Biochemist: The target is an Aeromicrobium protein of the polyketide cyclase / dehydrase and lipid transport family, possibly a single domain: MPRTVVRYTTHLDAVDAFARVTDWERHRVPLTTITITPEGFTARTAVGPVGFDDPMHVTRWEPPHRADLQKQGRVIRGNATITVEPSGSGSGSVVTWDEDVSVIGVPRLLDPVVSRLLRLMVSTVLRRLMA

The starting design is a 94-residue minibinder: MKKLKEKELEKYYKKFVKMFEKIAEKKKNKNYGYFLRDASSYIFYVLYYIANGKNPYDSRIIKRLRERLIKYNGFSKEEIDKIFDSLIKEVLNQ

Which site are we looking at?

Structural biologist: The target's helices contribute Val15, Asp16, Phe18, Ala19 and Trp24 to Arg26; its strands, Ile36, Thr37, Val58 and Trp61; its loops, Asp13, Asp23, Pro38 to Gly40, Pro63 and Pro64. All structures and binding changes here are computed, not measured.

Biochemist: The first round swaps binder residues in helix 2, Y34R and F44S, and helix 3, R68Q. What do the originals touch?

Structural biologist: The starting design has no reliable placement, so its contacts are unknown. The variant ranks lower and cannot be placed either. The start remains the current lead.

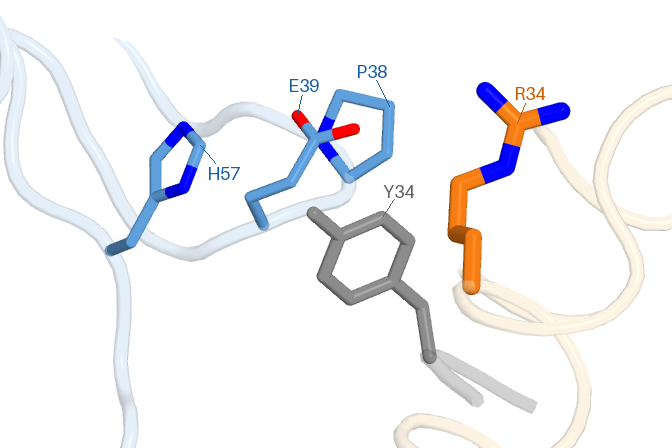
Y34R with target Pro38, Glu39 and His57; the old side chain is gray, the new orange and target residues blue. These views use one predicted model apiece and draw its polar contacts as dashes; the text counts only contacts that most of the models share.

Biochemist: What about Y34F, with I61Q and R68Q in helix 3?

Structural biologist: Computed binding goes down. Position 34 keeps its ring, but no dependable contacts explain the result.

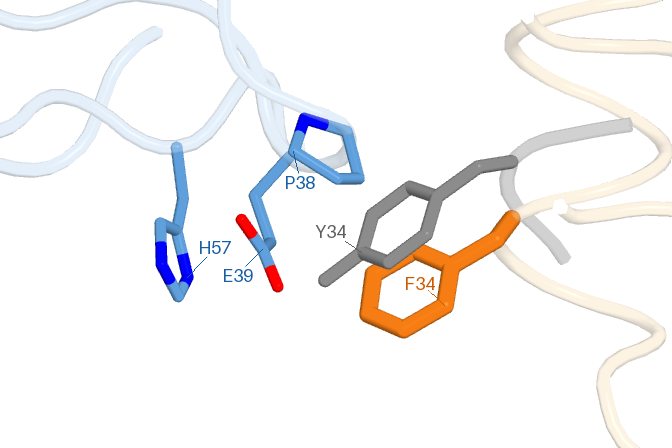
Y34F with target Pro38, Glu39 and His57.

Biochemist: And Y34W with R68P?

Structural biologist: That is predicted to be deleterious. Proline may disrupt helix 3, though the docking stays uncertain.

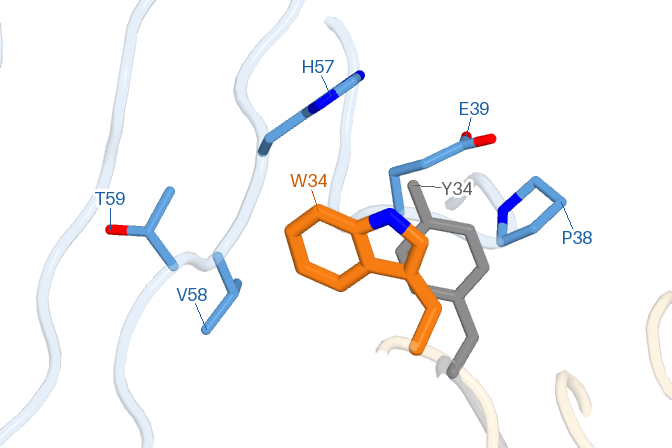
Y34W with target Pro38, Glu39 and His57 to Thr59.

Biochemist: Next come Y48F in helix 2, and R64F and Y72Q in helix 3.

Structural biologist: This is a poorer predicted binder, with no trustworthy interface to show why.

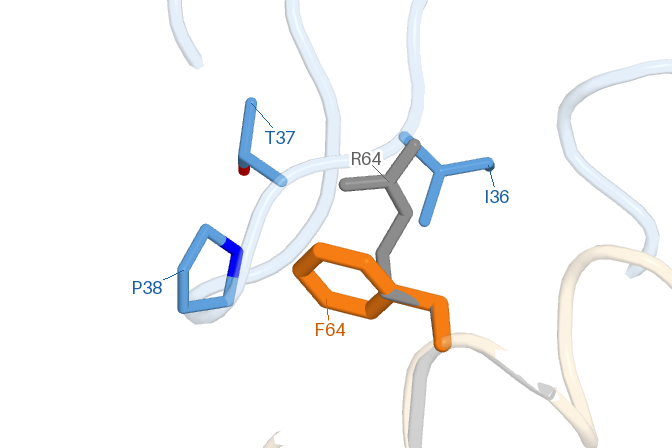
R64F with target Ile36 to Pro38, the old binder overlaid on the new pose.

Biochemist: How about S41D in helix 2, with R64L and Y72M?

Structural biologist: It ranks lower. The binder loses net positive charge, which might matter at this acidic site.

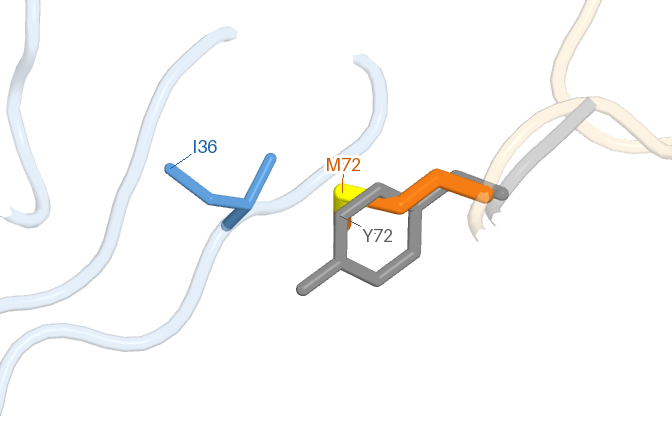
Y72M with target Ile36, the old binder overlaid on the new pose.

Biochemist: F44I, Y48A and R68L?

Structural biologist: We expect a weaker binder. Helix 2 gives up aromatic surface, but the swaps' effects cannot be separated.

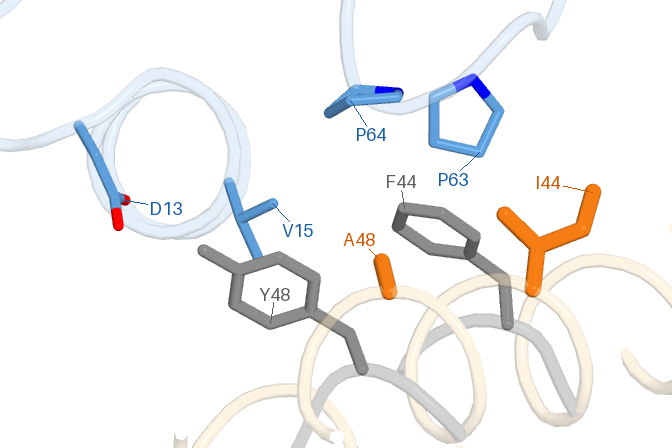
F44I and Y48A with target Asp13, Val15, Pro63 and Pro64.

Biochemist: Y48E and Y72N replace tyrosines with smaller polar residues.

Structural biologist: Computed binding falls. Lost ring packing is possible, though the placement is too uncertain to tell.

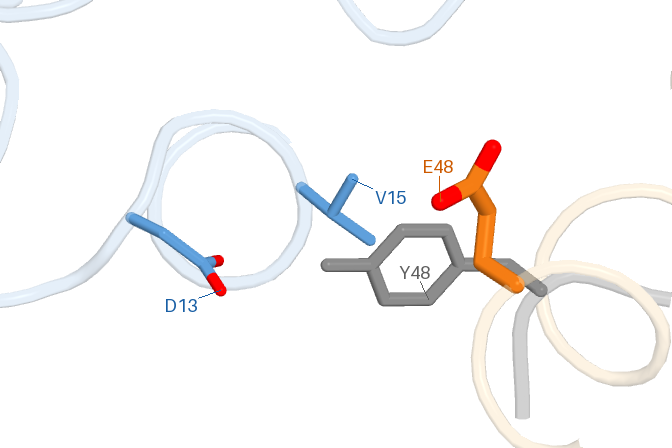
Y48E with target Asp13 and Val15.

Biochemist: What of the neighbors F44I and Y45L, plus R64Y?

Structural biologist: Together they are predicted to be deleterious, for no clear structural reason.

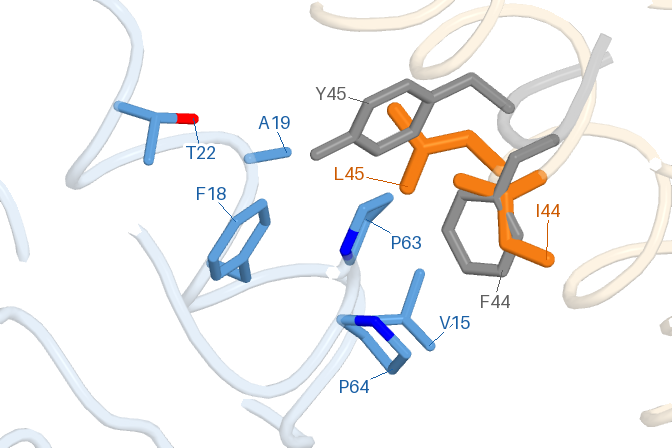
Y45L and F44I with target Val15, Phe18, Ala19 and Pro63.

Biochemist: And Y45L with R60E and R68M in helix 3?

Structural biologist: That ranks lower. Removing arginines might be costly near acidic residues, but that is conjecture.

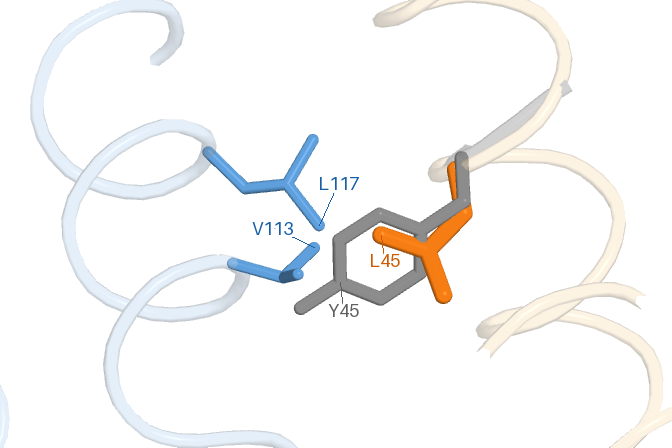
Y45L with target Val113 and Leu117, the old binder overlaid on the new pose.

Biochemist: Then R37F in helix 2, K54M in a loop, and R64Q?

Structural biologist: Computed binding drops. Each swap removes a positive charge, and none can be blamed alone.

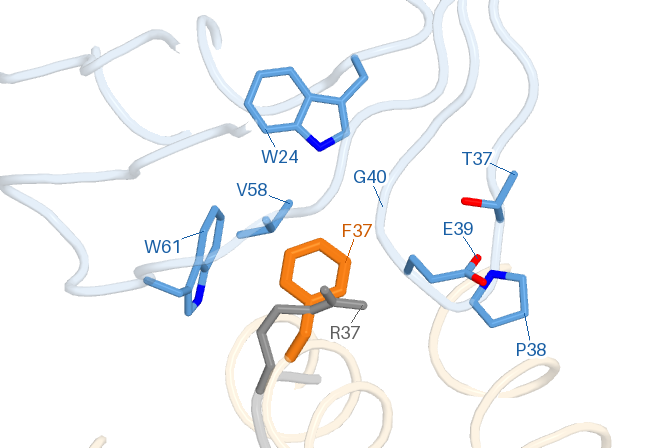
R37F with target Trp24, Pro38, Val58 and Trp61.

Biochemist: R37E, F44E and Y72H?

Structural biologist: They give a poorer predicted binder. The glutamates might repel the target's carboxylates, though no reliable pose shows it.

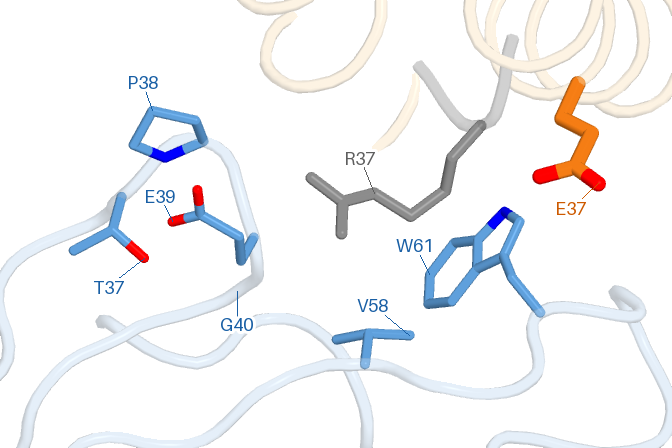
R37E with target Pro38, Glu39, Val58 and Trp61.

Biochemist: What happens with R37W and F44Y?

Structural biologist: The pair is predicted to be roughly neutral. Placement remains unresolved, and neither swap is kept.

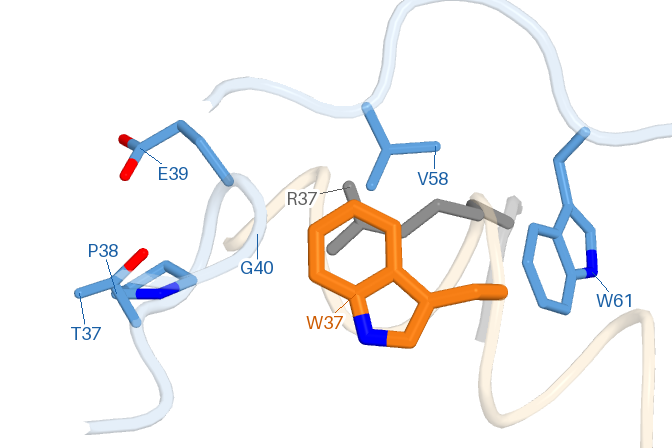
R37W with target Pro38, Val58 and Trp61.

Biochemist: S41H and R68K?

Structural biologist: The variant ranks lower. Position 41 grows and position 68 stays positive, but the cause is unclear.

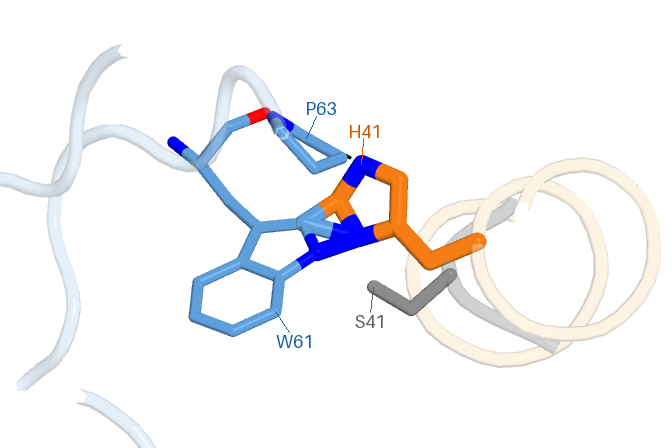
S41H with target Trp61 and Pro63.

Biochemist: Y45F removes a hydroxyl, while R64E reverses a charge.

Structural biologist: That is expected to be a weaker binder. Charge repulsion is plausible, without dependable contacts to support it.

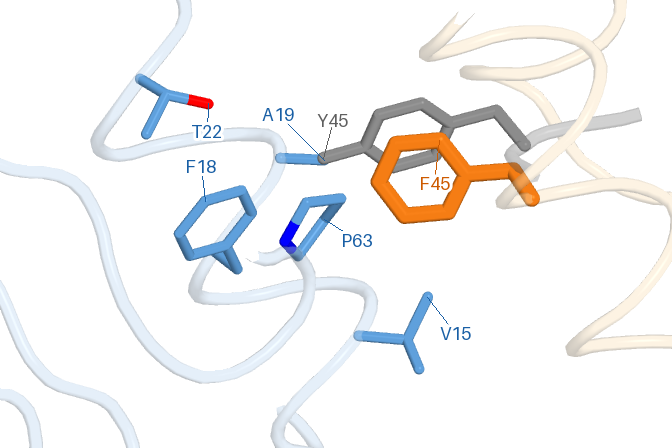
Y45F with target Val15, Phe18, Ala19 and Pro63.

Biochemist: How do R37W, F44V and Y48A fare?

Structural biologist: Computed binding goes down, as in the earlier round that removed both Phe44 and Tyr48 from the binder. The current lead is still the start.

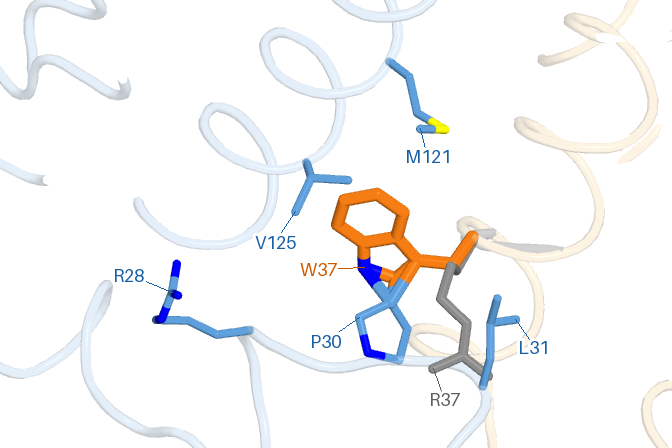
R37W with target Arg28, Pro30, Leu31 and Met121, the old binder overlaid on the new pose.

Biochemist: Next are Y32T, in the loop before helix 2, Y34T and Y45F. These tyrosines have no known contacts.

Structural biologist: This ranks far higher and becomes the current lead, carrying all three swaps. Binder Phe45 rests against target Val15 and Pro63, binder Thr34 grazes target Pro38, and binder Thr32 has no consistent partner. Smaller side chains at 32 and 34 may let the helix settle against the target, whereas the earlier replacements at 34 were all bulky. Still, no swap is isolated.

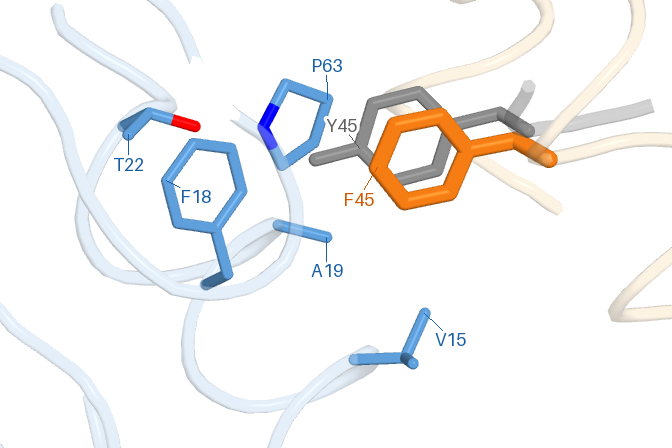
Y45F with target Val15, Phe18, Ala19 and Pro63.

Biochemist: Now R37A, with the reversion F45Y. What is there beforehand?

Structural biologist: Binder Arg37 hydrogen-bonds to the backbone of target Val58 and lies against target Trp61, while Phe45 has the packing just described. With the swaps, computed binding goes up, making this the current lead.

The pose shifts. Binder Ala37 still meets target Trp61 and hydrogen-bonds to it through its own backbone. Binder Tyr45 contacts target Val15 and Ala19 and hydrogen-bonds to their backbone. Binder Thr32 and Gly33 gain hydrogen bonds to the backbone of target Pro38, against which Thr32 also nestles. Meanwhile, binder Tyr48 loses its hydrogen bond to target Asp13, and binder Lys54 its salt bridges to target Asp13 and Asp16. Alanine probably allows a closer fit while the restored hydroxyl anchors the helix, but either swap could dominate.

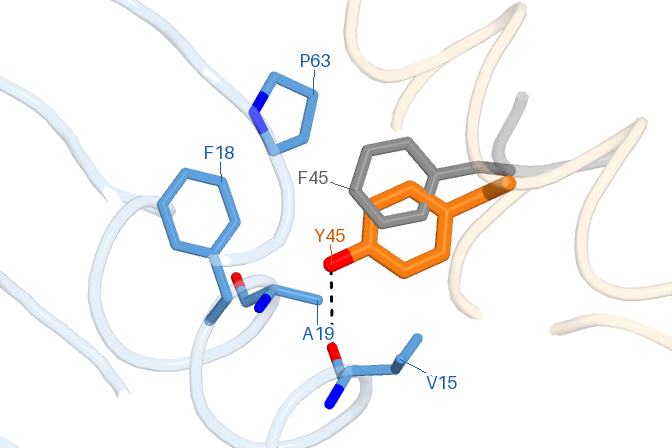
F45Y with target Val15, Phe18, Ala19 and Pro63.

Biochemist: What about I70V and Y72H in helix 3?

Structural biologist: Binder Ile70 has no lasting target contact, while binder Tyr72 hydrogen-bonds to target Glu25 and leans on it and Ile36. Computed binding is essentially unchanged, so the current lead stays. Binder His72 makes the same contacts, Val70 remains uninvolved, and Lys71 gains a salt bridge to target Glu25. Histidine, another polar ring, seems able to do tyrosine's job.

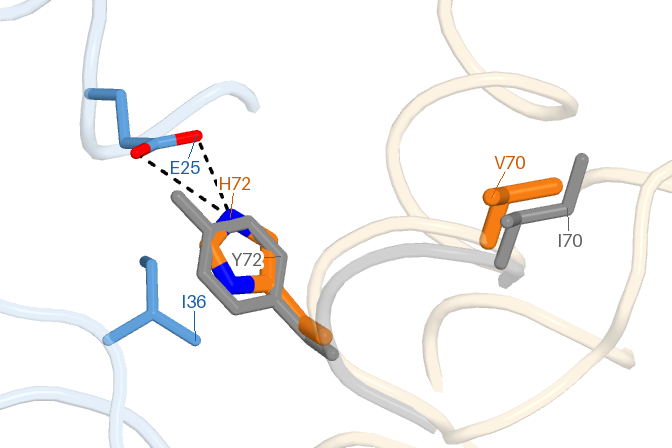
Y72H and I70V with target Glu25 and Ile36.

Biochemist: And K11E in helix 1 with D38Y in helix 2?

Structural biologist: Neither original residue consistently touches the target. The variant ranks far lower and is dropped. Binder Glu11 finds no partner, binder Tyr38 only brushes target Ile36, and binder Arg68 gains packing against target Asp23. Those contacts do not explain so large a fall; the swaps might disturb the binder's own fold.

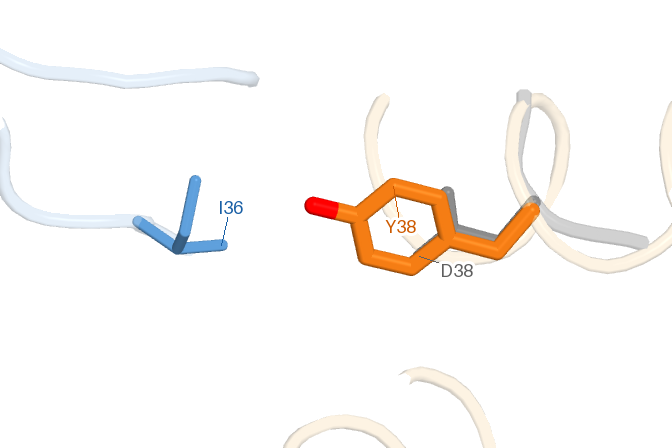
D38Y with target Ile36.

Biochemist: Which design comes out best overall?

Structural biologist: The one carrying Y32T, Y34T and R37A. It ranks far above the start and has a confidently predicted interface: MKKLKEKELEKYYKKFVKMFEKIAEKKKNKNTGTFLADASSYIFYVLYYIANGKNPYDSRIIKRLRERLIKYNGFSKEEIDKIFDSLIKEVLNQ

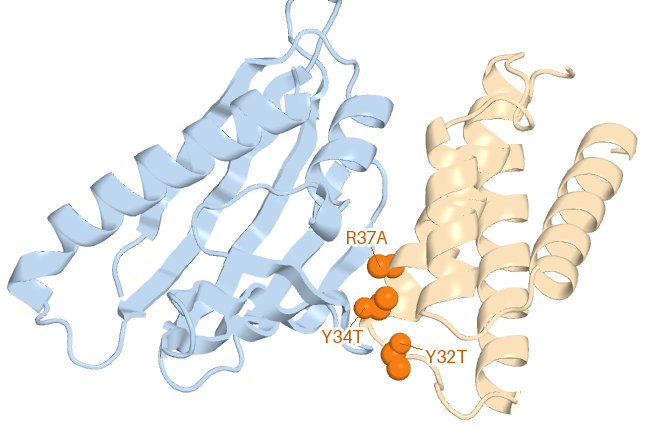
The final complex, with the target pale blue, the binder pale orange and side chains differing from the start as orange spheres.

Biochemist: So what does this target want from a binder?

Structural biologist: The predictions favor small residues around the start of helix 2. Binder Thr32, Gly33 and Thr34 hydrogen-bond to the target's backbone at Pro38, with Thr34 also reaching that of target Thr37 and Gly40. Binder Ala37 and Ser41 engage target Trp61.

Farther along, they favor aromatic rings over a nonpolar patch. Binder Phe44 covers target Val15, Pro63 and Pro64, and binder Tyr45 and Tyr48 also meet Val15, with Tyr45 adding hydrogen bonds to the target's backbone.

On helix 3, binder Ile61 sits against target Asp16 and Ala19, and a polar ring at 72 suits target Glu25 and Ile36. Positive charge complements the target's acids: binder Arg64 pairs with Asp23 and Glu25, despite target Arg26 nearby, and binder Arg68 pairs with Glu25.

The predictions argue against bulk at binder positions 32 and 34, stripping the rings at 44 and 48, replacing the arginines at 64 and 68, and combining K11E with D38Y. Since every round changes several residues, each single-position preference remains an inference.